# Nanobody substitutions against acylphosphatase

The target is acylphosphatase from Pseudomonadota.

Target sequence: MKSCRRCVISGRVQGVYFRQGTLEQAEKCGVKGWVRNLNNGDVECVICGDNEALEQLMTWLHQGPPSAHVVKMESSDIPWEEHTGFSIRR

Starting nanobody, numbered sequentially along the chain: ELQLVESGGGLVQAGGSLTVSCAASGRTISKSVMGWSRQAPGKERELVAVIIGLLDPQYADTVKGRFTISRDNAKNTLYLQMNSLKPEDTAMYYCAALKDLRTYEWYWGQGTQVTVSG

Computed backbone of the complex, before any changes:
């Protein structure tokens, strides 16, 4: 079953390769969508794919890349969005 | 119904190594998000390692470089190799499987005790 989720990740998550790490993991498990830095220091993403793939990616996002320190992750279901790939946005 | 049974715990000297195992039954672990947590007396349970399907495994900062998570899909078994053990690693070690992605809830096994002396 396919779905989309919006995630907001807080902590020391900018300047630590978080967006690039997210892109690489999304490509490995076939998740589409995007990731961006927010002005408040958080990282935001929209992730769409099979439930198993989302499960894998969201688990990874709870810690992120080695240099990151995730303090909090909030997520919610959102209506399906069609994406052709995974991108880093501004 | 999922069952997780840990084994391989014991007493080990500081600086030593130990491997704990988790036999899973009731579902196949090859596609599951699986992990190891630990709980020391008087402390909250801490997720120390996670194996994540196709993705890079994740480790708590306190164990990075010393612990390695792995699995054997043919045996439906999860492993945690623990090297360079410290007294601070003394805890009950629990096998874990992700239960609910939305709430980030986990199933837990019964645990196996690891005691690091010295």
């Amino acid at each position: 079953m396919k779905s989309c989720r919006r995630c907001v990740i807080s902590g020391r998550v900018q300047g630590v390769y978080f967006r690039q790490g997210t892109l690489e993991q999304a490509e490995k498990c076939g998740v589409k969508g995007w990731v961006r830095n927010l002005n408040n220091g958080d990282v935001e993403c929209v992730i769409c794919g099979d439930n198993e793939a989302l499960e894998q990616l969201m688990t990874w996002l709870h810690q992120g890349p080695p240099s990151a320190h995730v303090v909090k992750m909030e997520s919610s279901d959102i209506p399906w969005e069609e994406h052709t790939g995974f991108s880093i946005r501004r | 119904e999922l069952q997780l049974v840990e084994s391989g715990g014991g007493l080990v000297q500081a600086g030593g190594s130990l491997t704990v195992s988790c036999a899973a039954s009731g579902r196949t672990i090859s596609k599951s998000v699986m992990g190891w947590s630990r709980q020391a007396p008087g402390k909250e349970r801490e997720l120390v390692a996670v194996i994540i399907g196709l993705l890079d495994p994740q480790y708590a900062d306190t164990v990075k470089g010393r612990f390695t998570i792995s699995r054997d899909n043919a045996k439906n078994t999860l492993y945690l190799q623990m090297n360079s053990l410290k007294p601070e690693d003394t805890a009950m070690y629990y096998c874990a499987a992700l239960k609910d992605l939305r709430t980030y809830e986990w199933y837990w096994g019964q645990g196996t005790q690891v005691t690091v002396s010295g």

All structures and outcomes here are computed predictions, not laboratory measurements.

## Trial 1: V33T and Q58L

Binder V33, in CDR1, rests against target E55, Q56 and T59, while binder Q58, in CDR2, meets target W60 and Q63. The predicted interaction suffers, so the starting design remains the parent sequence, the best so far. The variant cannot be placed reliably, and neither substitution can be blamed alone.

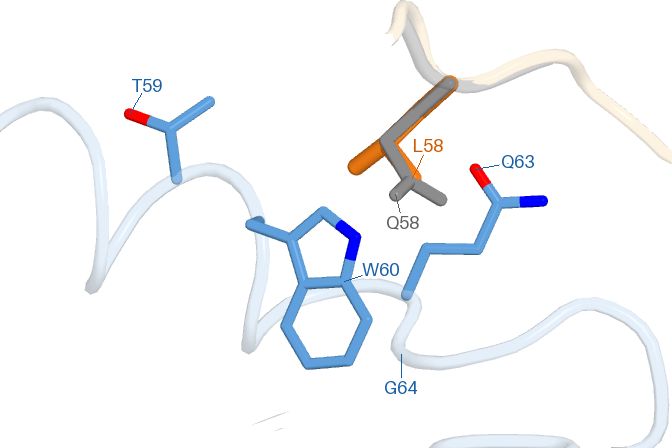
Q58L overlaid on the parent's pose, with the old side chain gray, the new one orange and target T59, W60, Q63 and G64 blue. These views use one predicted model apiece and draw its polar contacts as dashes; a bond that most other predictions lack is treated as absent in the text.

## Trial 2: G53R and L55N

In CDR2, G53 grazes target Q56, and L55 lies against target Q25, K28, C29 and Q56. The pair is predicted to underperform the parent sequence badly. No dependable pose emerges; crowding by arginine or loss of leucine's nonpolar packing could be responsible.

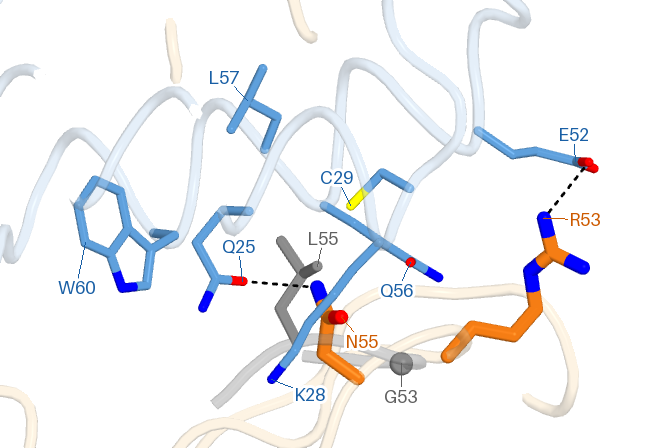
G53R and L55N near target Q25, K28, C29 and Q56.

## Trial 3: I52N and Q58N

CDR2 residue I52 contacts target Q56, T59 and W60, sharing W60 with binder Q58. Together the substitutions weaken the modelled association. The new contacts are uncertain, but short polar side chains may cover the tryptophan poorly.

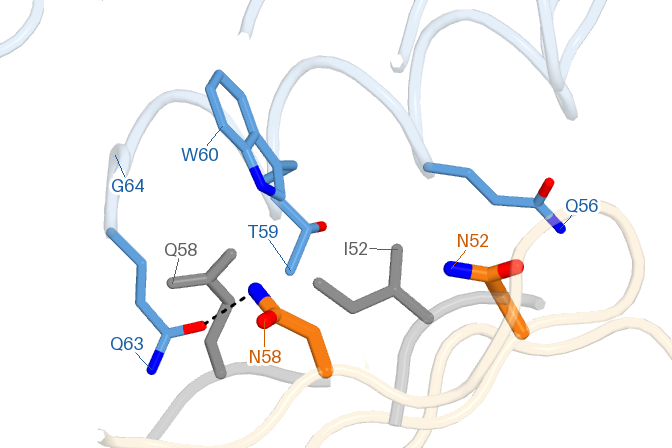
I52N and Q58N near target Q56, T59, W60 and Q63.

## Trial 4: Y59F

Binder Y59 hydrogen-bonds through its backbone to target Q63. Modelling suggests that Y59F leaves recognition about the same. The bond persists, so the hydroxyl appears dispensable.

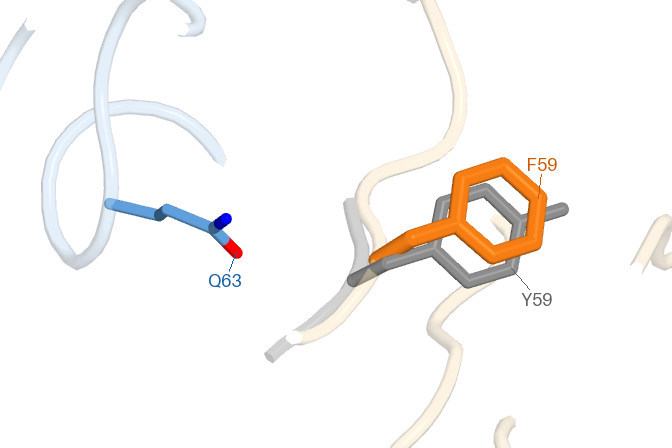
Y59F beside target Q63.

## Trial 5: Y59W

A larger ring replaces the same tyrosine beside target Q63. The binder is expected to bind much as before. Tryptophan only brushes Q63, while binder L55 gains contact with target L57. The lost backbone bond may be minor or compensated for.

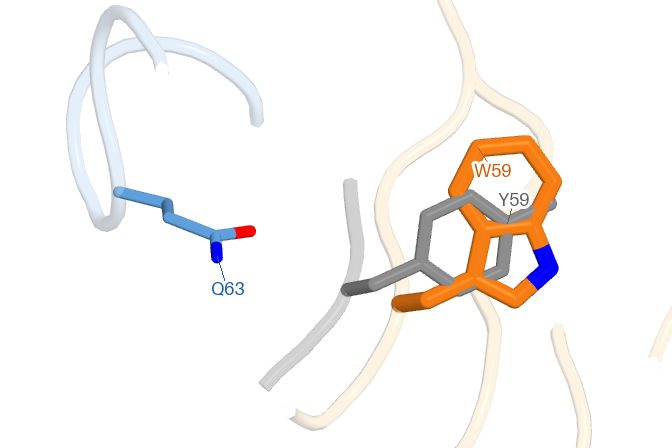
Y59W beside target Q63.

## Trial 6: R102H

In CDR3, R102 forms a salt bridge with target D77 but lies against the similarly charged target R5. The predicted interaction is essentially unaffected. Histidine hydrogen-bonds to R5, and this, with reduced repulsion, may offset the lost bridge.

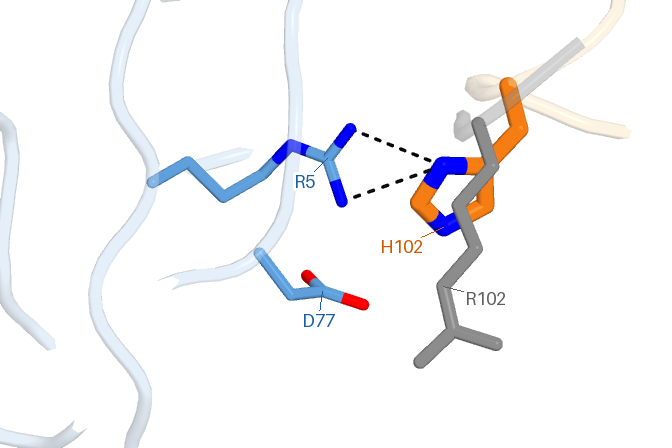
R102H with target R5 and D77.

## Trial 7: V33F

Binder V33 sits against the target helix bearing E55, Q56 and T59. V33F is computed to fall far below the parent sequence. It has no reliable pose, and the ring is plausibly too large for this space.

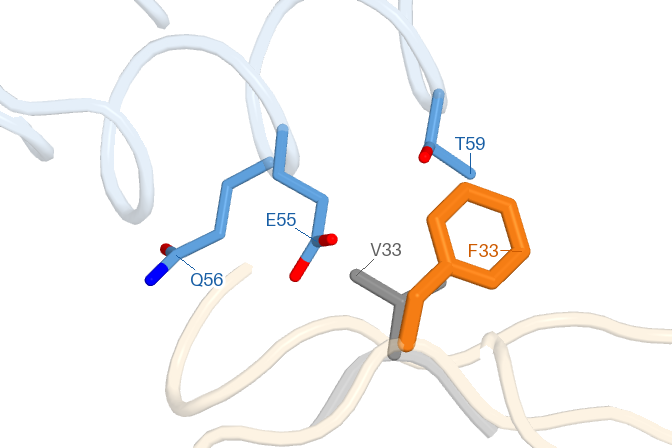
V33F overlaid on the parent's pose near target E55, Q56 and T59.

## Trial 8: L101P

CDR3 residue L101 touches target L54, E55 and M58. The substitution greatly strengthens the predicted association and enters the parent sequence. Proline retains target E55 and M58 and adds a backbone hydrogen bond to target H62. Binder D56 and R102 gain packing against target Q25 and M58, respectively. Proline's restricted backbone may hold the loop in a shape that fits the helix.

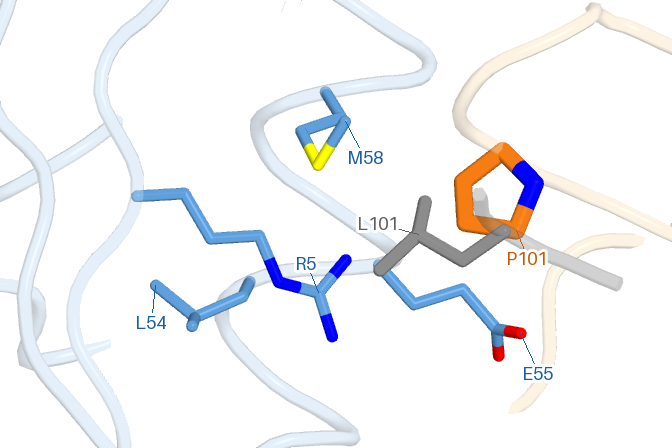
L101P with target R5, L54, E55 and M58.

## Trial 9: G53P

Binder G53 makes only glancing contact with target Q56. Modelling suggests that G53P enhances recognition, and it is carried forward. Proline packs against Q56, and binder L54 settles against target C29 and Q56. Binder D56 loses its packing with target Q25, and binder Q58 a hydrogen bond to target G64. A compact, rigid residue probably fills the gap and steadies CDR2.

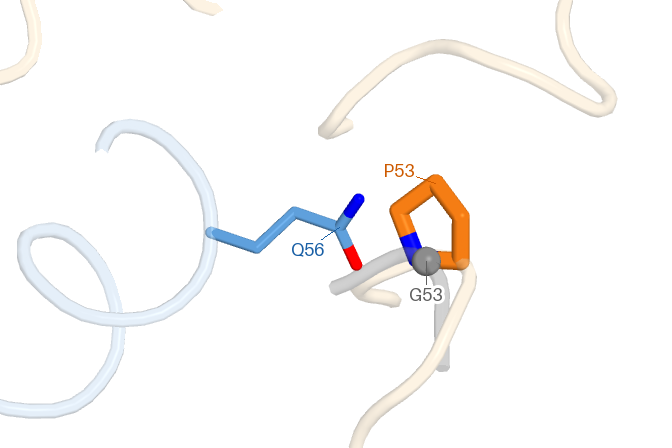
G53P beside target Q56.

## Trial 10: Q58R

Binder Q58 lies against target W60 and Q63 and hydrogen-bonds to the W60 backbone. With Q58R, predicted binding stays about level, so glutamine remains. Arginine keeps the packing and bonds to the target G64 backbone instead. Added CDR3 contacts may balance losses in CDR2, including the salt bridge from D56 to target K28.

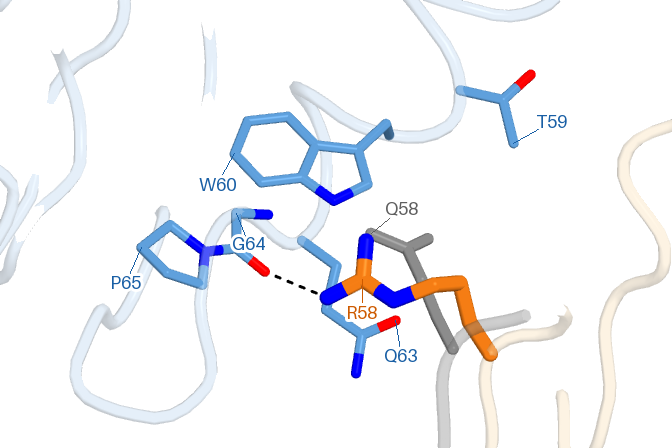
Q58R with target W60, Q63 and G64.

## Trial 11: L98K

CDR3 residue L98 leans on target E55. The predicted interaction suffers severely, leaving no trustworthy pose. Although lysine could in principle pair with glutamate, the cost of partly burying its charge may outweigh any attraction.

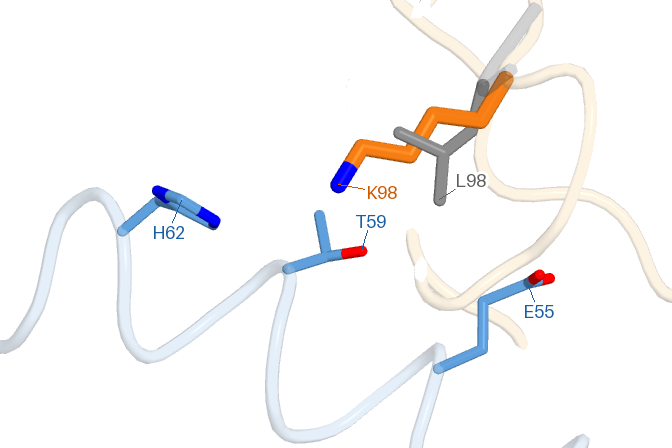
L98K overlaid on the parent's pose near target E55, T59 and H62.

## Trial 12: R102S

Binder R102 now rests against target M58. R102S roughly matches the parent sequence in the prediction and is not retained. Serine hydrogen-bonds to target R5 and S75, while binder Q58 loses its bond to target W60. As with histidine, the result suggests a tolerant position.

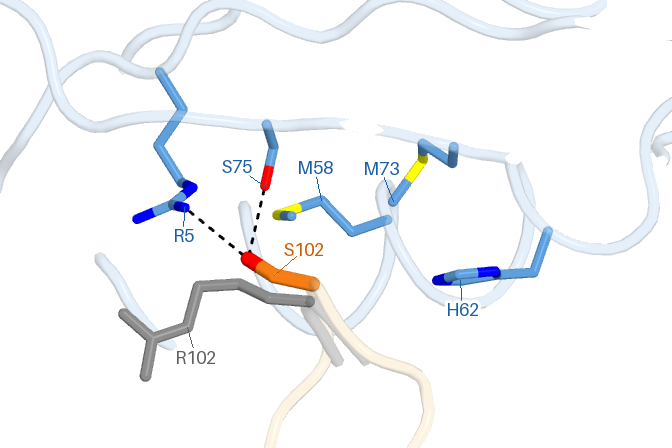
R102S with target R5, M58 and S75.

## Trial 13: L54Y and Y104F

Binder L54 contacts target C29 and Q56, with a backbone hydrogen bond to the latter; Y104, in CDR3, touches target H62. The pair sharply weakens the modelled association. Y54 keeps only the Q56 packing, whereas F104 adds target T59 and binder P101 adds target M58. The losses point toward position 54, but neither substitution is tested alone.

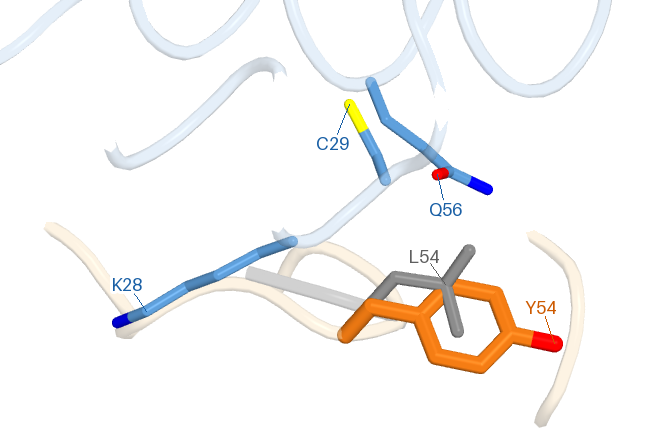
L54Y with target K28, C29 and Q56.

## Trial 14: P101K

Binder P101 touches target E55 and bonds through its backbone to target H62. Modelling suggests that P101K greatly hinders recognition. Its contacts cannot be assigned, but both lysine and leucine trail proline, consistent with a need for loop rigidity.

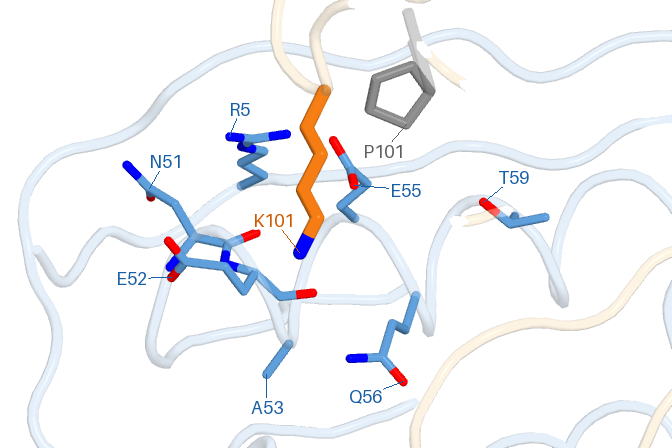
P101K overlaid on the parent's pose near target E52, E55 and Q56.

## Trial 15: I52Y and Y104W

Binder I52 lies across target Q56, T59 and W60, and binder Y104 meets target H62. With both substitutions, the binder is expected to bind more avidly, and both join the parent sequence. Y52 preserves the packing and adds a hydrogen bond to the W60 backbone. Binder W104 and W106 reach target T59, binder L55 reaches target W60, and binder P101 gains target M58, though binder L54 loses packing against target Q56. Broader coverage of the helix may explain the gain, which belongs to the pair.

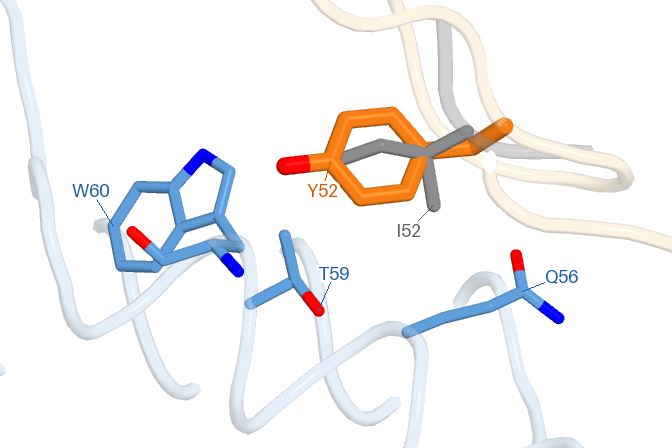
I52Y with target Q56, T59 and W60.

## Trial 16: W104L

Binder W104 spans target T59 and H62. The predicted interaction benefits, and W104L is kept. Leucine touches only H62, while binder D56 gains hydrogen bonds to target Q25 and packing against target K28. Binder L55 and P101 lose target K28 and M58, respectively. The local contacts do not explain the gain; a smaller residue may let the nanobody seat differently.

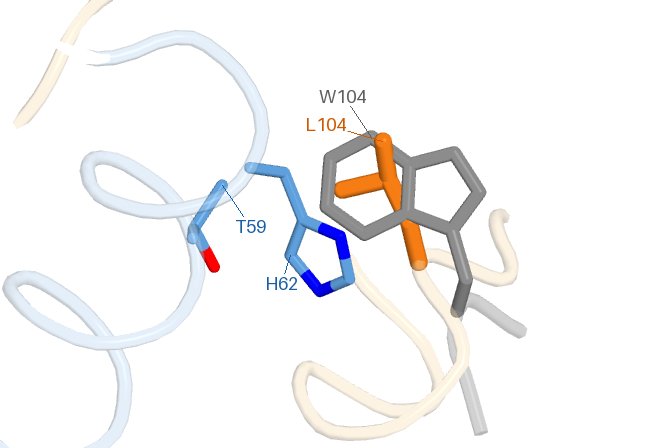
W104L with target T59 and H62.

## The resulting design and the target's preferences

The best design carries I52Y, G53P, L101P and Y104L. It has a confidently modelled interface and is predicted to bind far better than the start.

Final sequence: ELQLVESGGGLVQAGGSLTVSCAASGRTISKSVMGWSRQAPGKERELVAVIYPLLDPQYADTVKGRFTISRDNAKNTLYLQMNSLKPEDTAMYYCAALKDPRTLEWYWGQGTQVTVSG

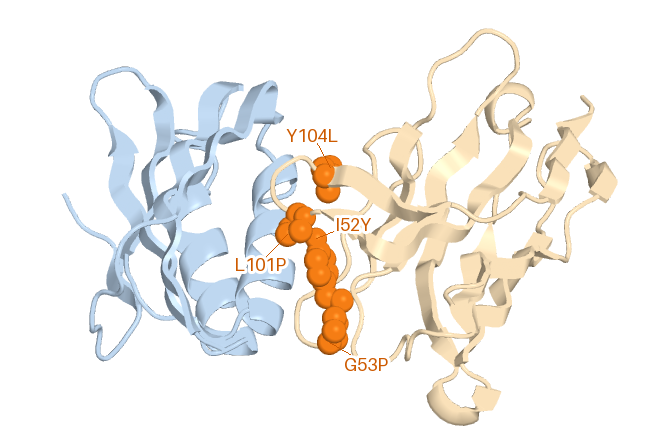
The final complex, with the target pale blue, the binder pale orange and side chains that differ from the start as orange spheres.

The predictions favor a binder that covers the target helix from E55 to Q63 and reaches Q25, K28 and C29 on a neighboring helix. CDR2 carries much of this interface. The favored arrangement has tyrosine at 52 for packing and hydrogen bonding, compact proline at 53, nonpolar leucines at 54 and 55, and acidic D56 opposite target K28. Binder position 58 accepts a long polar side chain, either glutamine or arginine.

In CDR3, the predictions favor proline at 101 most clearly, along with leucine at 98 and leucine over tryptophan at 104. Binder position 59 tolerates other aromatic residues, and 102 tolerates smaller polar ones. The predictions argue against a bulky ring in place of binder V33 and against lysine at 98 or 101. On paired evidence only, they also discourage G53R with L55N, L54Y with Y104F, V33T with Q58L, and I52N with Q58N.